Nanobody variants against 2-aminomuconate deaminase

The target is 2-aminomuconate deaminase from Enterobacterales, possibly a single domain of it: MTSLKRINYPQLPTPGGPYVHAVRHGDLLYVSGLTAFATEAQGQAAAQQTQAILEQLATIAAEEGTNLKALIKIGVFLTDIAALPAVRPVLFDYFDGALPACSLMAVSALFSPQVSVEIEAIMAL

The starting nanobody, numbered sequentially along its chain, is: QVQLVESGGGLVQTGDSLRLSCAASGRTDEVAAYGWFRQAPGKERELVAAIGVYSGKTYYADFAKGRFTISRDNAKNMLYLRMSSLKPEDTAVYYCAAMDGGIDYRDEEEYAYWGQGTQVTVSS

This is the structural model for those sequences.
């Protein structure tokens, strides 16, 4: 029976609630919804917040011995759908042709009014 | 909705260096990547170099590696191509191009916006 490994990455902001950065089960890594909170992008426009999140995902991937080409699926949560045109080019650039499965939607609020983008992910190991 | 204007072309001699510039305006917040392409007389247009706006990742055609450098100044919305050790074979019209999204930054068909080009002529 494959066990669960619960992982926090010291390079990322400490989780602010009852969760870890990621859980590994078998060949899959389940990454919690990441935000720009506690980064220099906190309170900035959606594009900068998205870039900060993708840098965190890239850090996680590197720590696990891979890169963003290993993304299987992402969920993208915006507090305002009008931010989509600003978020799209950041995602295209960082994925560099290795596009994951994606759900993108607007939500009424995220954890803080200074957070306008949240991204969760599943990554192959 | 993205306007691109190249400058910096001209007549130079073999072995010279030259820097091309591209000023981007309009909806530049929607651009994922920029590229430099060139078209020599009687030849098809080909990629020279490309750069991701957010990642900063670069791609170079084989003929450009070691001689050409693509760069950006994000604050000024400027794209540059520094060309060194120029050869007569580098004579072409050089185009700046922008991509709002796509799979392959090297694929000309993925670029939606194009400048009018700037002529570079390298004499022997």
């Amino acid at each position: 029976m494959t066990s669960l490994k619960r992982i926090n990455y010291p390079q990322l902001p400490t989780p602010g609630g009852p969760y870890v950065h990621a859980v590994r089960h078998g060949d899959l890594l389940y990454v919690s919804g990441l935000t720009a909170f506690a980064t220099e992008a906190q309170g900035q426009a959606a594009a900068q917040q998205t870039q900060a999140i993708l840098e965190q995902l890239a850090t996680i991937a590197a720590e696990e011995g891979t890169n963003l080409k290993a993304l299987i699926k992402i969920g993208v949560f915006l507090t305002d759908i009008a931010a989509l045109p600003a978020v799209r080019p950041v995602l295209f650039d960082y994925f560099d042709g290795a596009l994951p499965a994606c759900s993108l939607m607007a939500v009424s609020a995220l954890f803080s009014p200074q957070v306008s983008v949240e991204i969760e992910a599943i990554m192959a190991l | 909705q993205v306007q691109l204007v190249e400058s910096g072309g001209g007549l130079v001699q073999t072995g010279d260096s030259l820097r091309l510039s591209c000023a981007a305006s309009g909806r530049t917040d929607e651009v994922a990547a920029y590229g430099w392409f060139r078209q020599a007389p009687g030849k098809e247009r080909e990629l020279v170099a490309a750069i991701g706006v957010y990642s900063g990742k670069t791609y170079y055609a084989d003929f450009a590696k070691g001689r050409f450098t693509i760069s950006r100044d994000n604050a000024k919305n400027m794209l540059y191509l520094r060309m060194s050790s120029l050869k007569p074979e580098d004579t072409a019209v050089y185009y700046c191009a922008a991509m709002d999204g796509g799979i392959d930054y090297r694929d000309e068909e993925e670029y939606a916006y194009w400048g009018q080009g700037t002529q570079v002529t390298v004499s022997s």

All structures and effects described here come from comparing computed models of the complex, and none has been measured.

The first variant combines A32S in CDR1, V53A in CDR2 and G102L in CDR3, and it is predicted to improve binding. Where Gly102 only grazed the target's Phe92, leucine packs against Phe92, Asp93 and Asp96 and makes a backbone hydrogen bond with the target's Gly97. Ser32 still rests on the target's Pro89, and Ala53 keeps its backbone hydrogen bond to Asp93. Nearby, the binder's Ser55 gains packing on the target's Tyr94, while the binder's Tyr54 loses some of its own. Leucine's added nonpolar surface is a plausible source of the gain, although the three effects cannot be separated. This variant becomes the parent sequence.

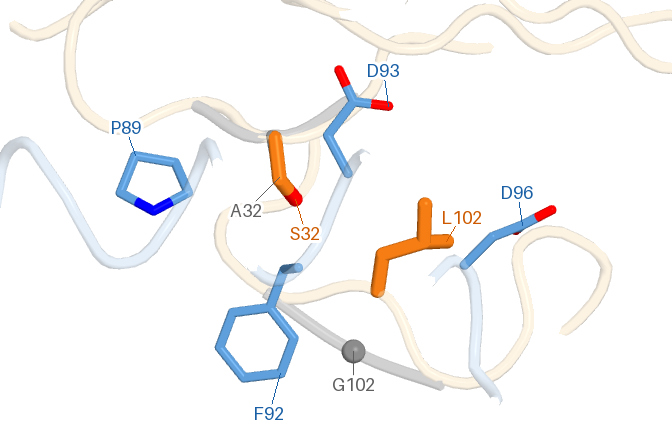
G102L and A32S beside the target's Pro89, Phe92, Asp93 and Asp96, with old side chains in gray, new ones in orange and target residues in blue. These views use one predicted model apiece and draw its polar contacts as dashes; some don't hold up in repeat predictions, and the text doesn't count them.

Y54A, in CDR2, is predicted to diminish binding sharply. In the parent sequence, Tyr54 packs on the target's helical residues Pro89 and Val90 and forms hydrogen bonds involving backbone atoms with Gln51 and Asp93. With alanine, no reliable complex is modelled. A methyl group cannot cover the same surface, so the ring probably helps seat the loop. Tyr54 stays.

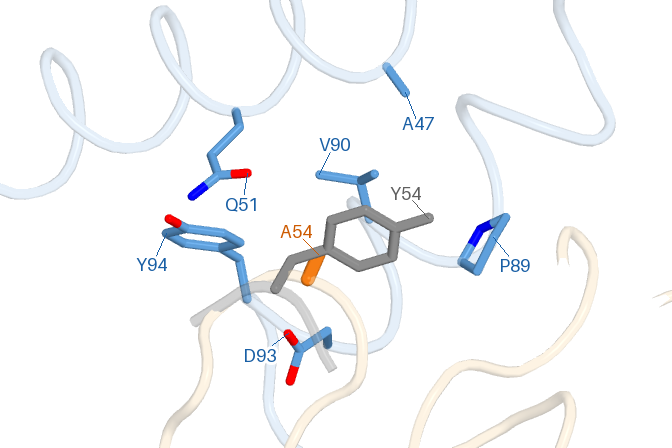
Y54A with the target's Ala47, Gln51, Pro89, Val90, Asp93 and Tyr94.

With S55T and K57Y in CDR2 and I103M in CDR3, predicted affinity is much lower. The parent's Ser55 hydrogen-bonds to the target's Asp93 through both backbone and side chain, Lys57 forms a salt bridge with the target's Asp96, and Ile103 lightly brushes the target loop. The variant has no dependable placement. Threonine may crowd a site that suits serine, and tyrosine removes the charge opposite Asp96, but no single replacement can be blamed and none is kept.

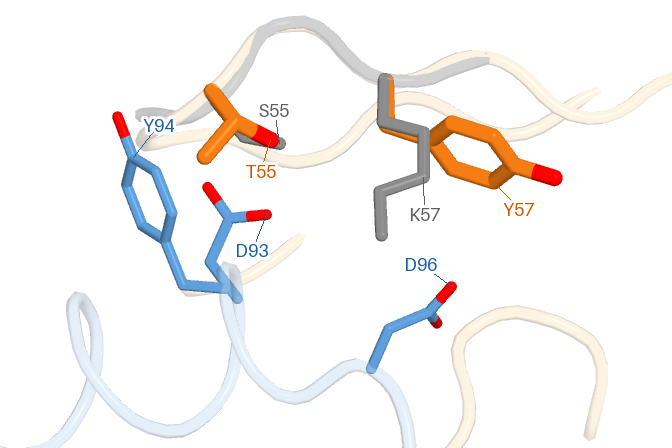
S55T and K57Y, overlaid on the parent's pose, near the target's Asp93, Tyr94 and Asp96.

Pairing V31I in CDR1 with G101E in CDR3 is computed to be favorable. Ile31, like the valine before it, only skims the target's Pro89. Position 101 goes from marginal contact with the target's Phe92 to packing on it and forming a salt bridge with the target's Arg88. Glutamate seems well suited, offering methylene groups to the ring and a negative charge to the arginine. The binder's Ser32 also gains packing on Asp93, while two backbone hydrogen bonds disappear, from the binder's Asp100 to Arg88 and from its Leu102 to Gly97. Both replacements enter the parent sequence.

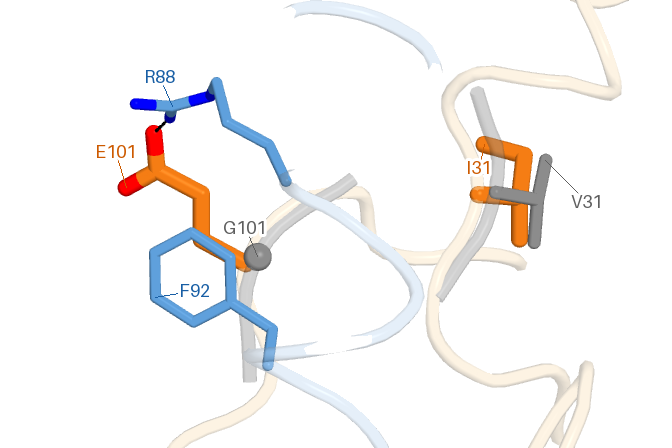
G101E and V31I, shown with the target's Arg88 and Phe92.

The calculation strongly disfavors A53E in CDR2 together with E101V in CDR3. Ala53 had a backbone hydrogen bond to the target's Asp93, and Glu101 engaged Arg88 and Phe92, but the variant cannot be placed with confidence. Valine cannot make the salt bridge, and glutamate at 53 brings a negative charge close to an aspartate. Either could be responsible, and both are dropped.

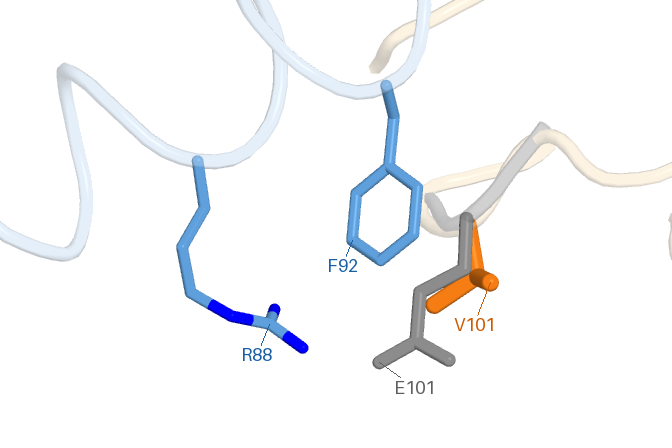
E101V beside the target's Arg88 and Phe92.

Two CDR3 replacements, L102G and Y105W, are together predicted to impair binding. Returning to glycine gives up the packing on the target's Phe92, Asp93 and Asp96, leaving a faint contact with Phe92. Tryptophan packs on both aspartates, which the parent's Tyr105 hardly reaches. The result fits a useful role for Leu102, though tryptophan could carry a cost of its own. The parent sequence is retained.

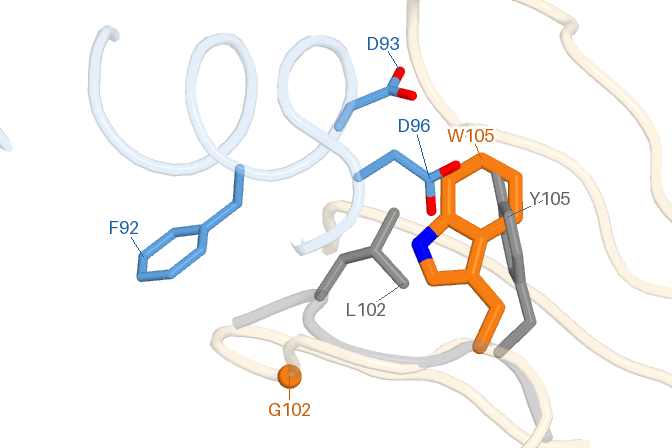
L102G and Y105W with the target's Phe92, Asp93 and Asp96.

On its own, R106Y in CDR3 gives a much lower predicted affinity. Neither arginine nor tyrosine contacts the target consistently, although the binder's Ile103 loses its packing on the target's Leu99. An indirect effect on loop shape is possible, but the contacts do not explain so large a drop. Arg106 stays.

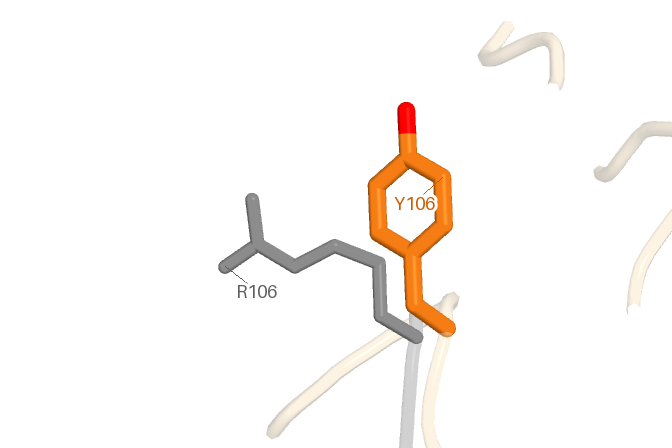
R106Y, with no target residue near enough to draw.

G52N in CDR2 with Y105F in CDR3 is computed to be highly unfavorable. Both original residues sit at the margin of the target's Asp93, with Tyr105 also near Asp96, and the variant yields no trustworthy complex. Asparagine may need room or backbone geometry that the glycine site cannot offer, while phenylalanine removes a hydroxyl beside two acidic groups. These explanations remain untested separately, and neither replacement is adopted.

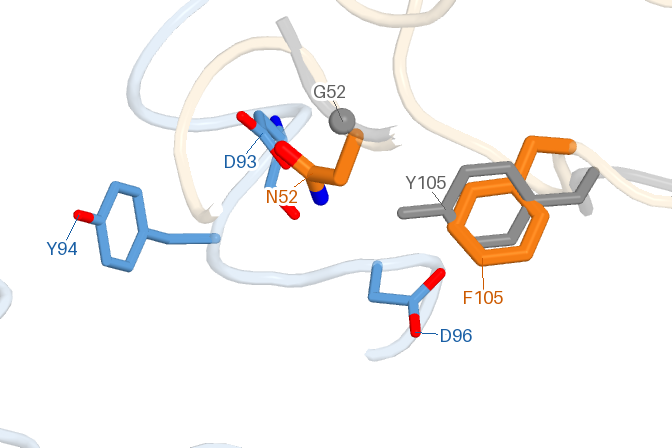
Y105F and G52N, overlaid on the parent's pose, near the target's Asp93, Tyr94 and Asp96.

Combining S55R in CDR2 with I103W and Y105K in CDR3 is predicted to impair binding severely. In the parent sequence, Ser55 bonds to the target's Asp93 and packs on Tyr94, Ile103 packs on Phe92 and Leu99, and Tyr105 lies at the edge of the two aspartates. No convincing arrangement emerges for the variant. Positive charges might seem to suit this acidic patch, but arginine and tryptophan add considerable bulk at close contacts. The set is discarded.

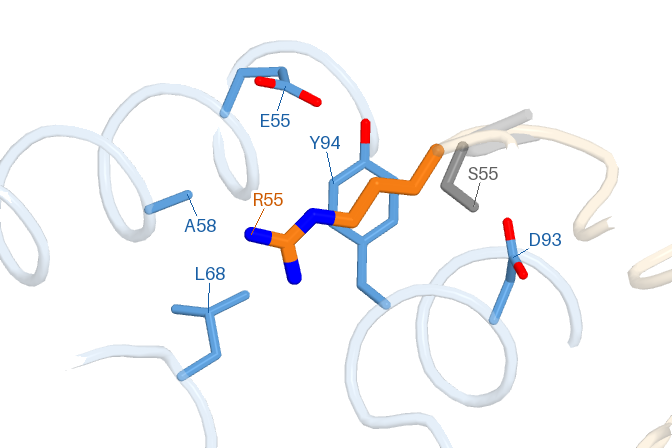
S55R among the target's Glu55, Ala58, Leu68, Asp93 and Tyr94.

The single replacement D100V, in CDR3, is predicted to boost binding. Asp100 made only glancing contact with the target's Pro89 and Phe92, and valine does the same with Phe92 alone, so no new contact explains the gain. Removing a charge beside nonpolar residues may reduce the cost of shedding water, or valine may steady the loop. Val100 joins the parent sequence.

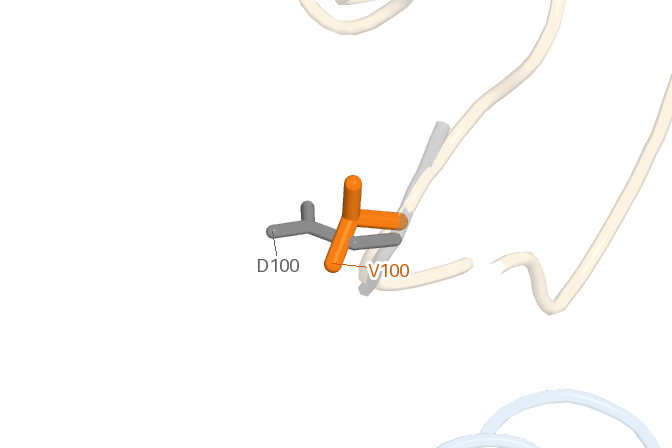
D100V, with no target residue close enough to show.

Y105L and R106Y, both in CDR3, leave predicted affinity essentially unchanged. Leu105 keeps a slight contact with the target's Asp96 but not Asp93, and position 106 still makes no regular contact. The binder's Ile103 again loses its packing on the target's Leu99, so that loss does not always bring a penalty. An aromatic ring at 105 appears dispensable in this combination. The parent sequence stands.

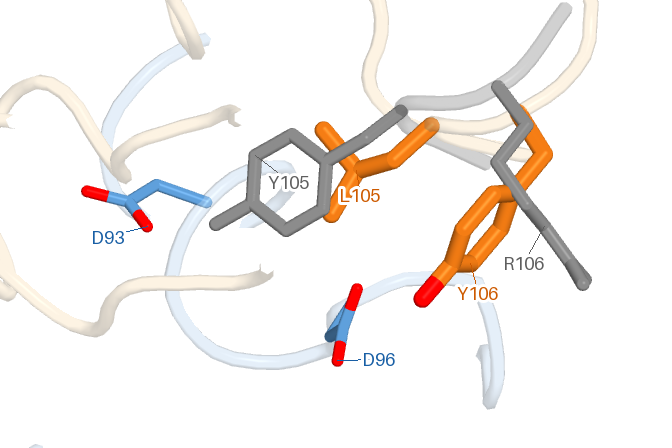
Y105L and R106Y, shown with the target's Asp93 and Asp96.

Y54V in CDR2 is strongly disfavored by the calculation. Tyrosine packed on the target's Pro89 and Val90 and bonded to Gln51 and Asp93, whereas valine, like alanine, produces no credible complex. Nonpolar character alone seems insufficient, and the site probably needs the reach and flat face of the ring. Tyr54 is kept.

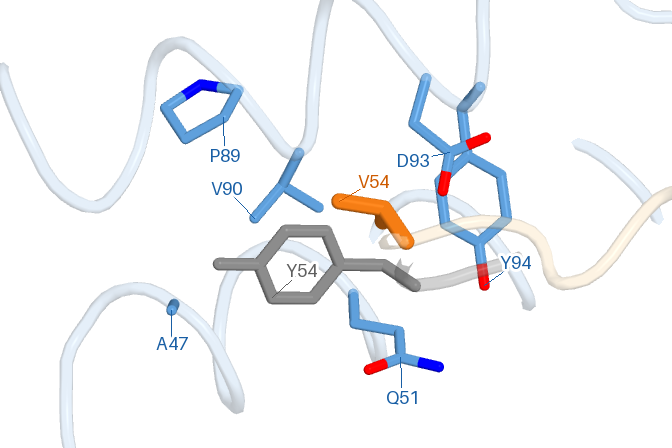
Y54V, overlaid on the parent's pose, with the target's Ala47, Gln51, Pro89, Val90, Asp93 and Tyr94.

R106Y alone, now in the parent sequence containing Val100, is predicted to diminish binding. Position 106 again has no stable contact, and the binder's Ile103 again comes away from the target's Leu99. Since this replacement was neutral alongside Y105L, its cost may depend on neighboring CDR3 residues, but the contacts leave the cause unclear. It is not carried forward.

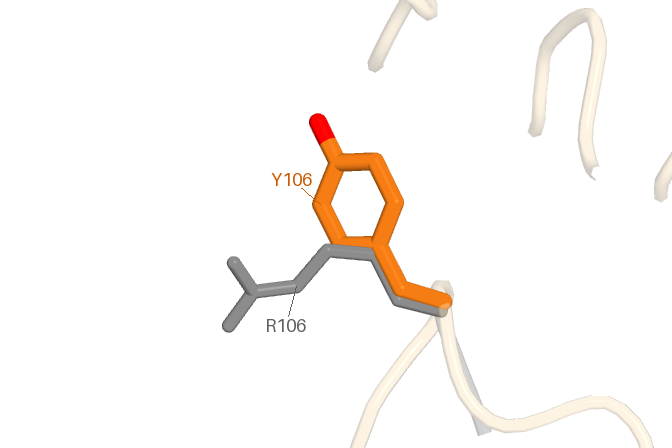
R106Y, without any target residue in drawing range.

For D29N in CDR1 with S55D in CDR2, predicted affinity is far lower. Asp29 only brushed the target's Pro85 and Pro89, whereas Ser55 was closely engaged with Asp93 and Tyr94. The variant has no well-defined position on the target. Exchanging a hydrogen-bond donor for a carboxylate next to Asp93 is the likelier problem, although D29N may contribute. Both are set aside.

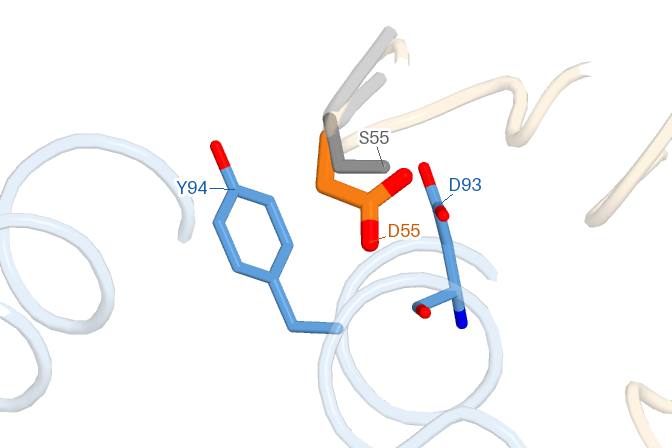
S55D, overlaid on the parent's pose, beside the target's Asp93 and Tyr94.

Three adjacent CDR2 replacements, A53H, Y54N and S55K, are computed to be very unfavorable. All three original residues hydrogen-bond with the target's Asp93, and Tyr54 and Ser55 also pack on Pro89, Val90 and Tyr94 between them. The variant again lacks a reliable pose. Removing the ring while enlarging both neighbors probably spoils the loop's fit, and the parent sequence is unchanged.

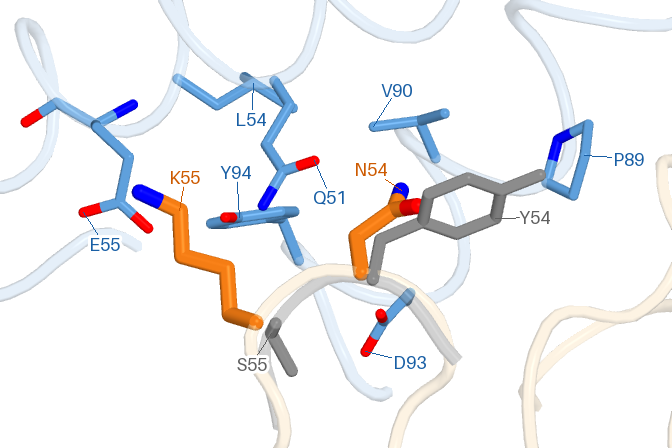
Y54N and S55K, overlaid on the parent's pose, with the target's Gln51, Leu54, Glu55, Pro89, Val90, Asp93 and Tyr94.

A112D, in CDR3, is computed to be about neutral. Neither alanine nor aspartate has a lasting contact with the target, which may be why the added charge is tolerated. Ala112 is retained.

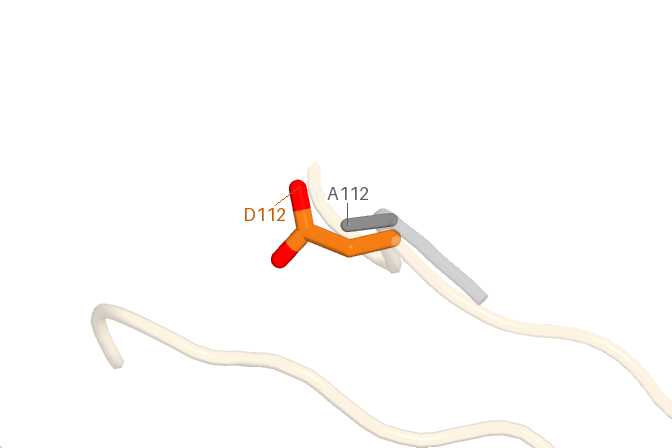
A112D, with no target residue close enough to draw.

The best design carries V31I, A32S, V53A, D100V, G101E and G102L. It is predicted to bind far better than the starting nanobody, with a confidently modelled interface: QVQLVESGGGLVQTGDSLRLSCAASGRTDEISAYGWFRQAPGKERELVAAIGAYSGKTYYADFAKGRFTISRDNAKNMLYLRMSSLKPEDTAVYYCAAMVELIDYRDEEEYAYWGQGTQVTVSS

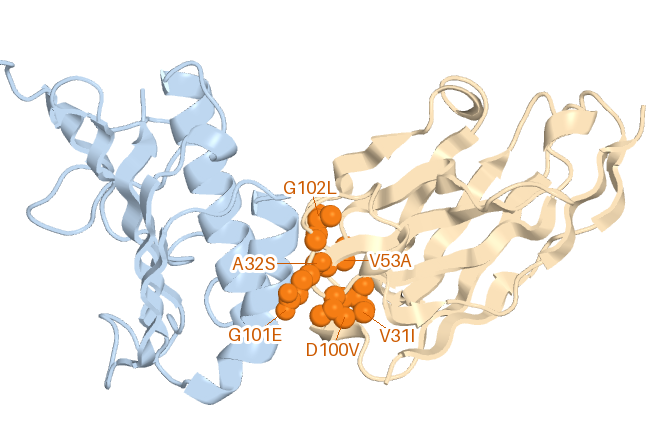
The whole final complex, with the target in pale blue, the binder in pale orange and the side chains that differ from the start as orange spheres.

On this target, the predictions favor a binder that covers the helical stretch from Arg88 to Tyr94 and reaches the loop beyond it. The binder's positions 53 to 55 all hydrogen-bond to the target's Asp93. They are best served by a small residue at 53, tyrosine at 54 against Pro89 and Val90, and serine at 55, with the binder's Ser32 adding contact to Pro89 and Asp93. In CDR3, the models favor uncharged valine at 100, glutamate at 101 opposite the target's Arg88, leucine at 102 against Phe92 and the aspartates, and isoleucine at 103 against Gly97 and Leu99.

The clearest predicted liabilities are a small side chain at binder position 54 and tyrosine at 106 when introduced alone. Bulk or charge at 52, 53 and 55, and loss of Lys57, Glu101 or Leu102, also look worth avoiding, although each was seen only alongside other replacements.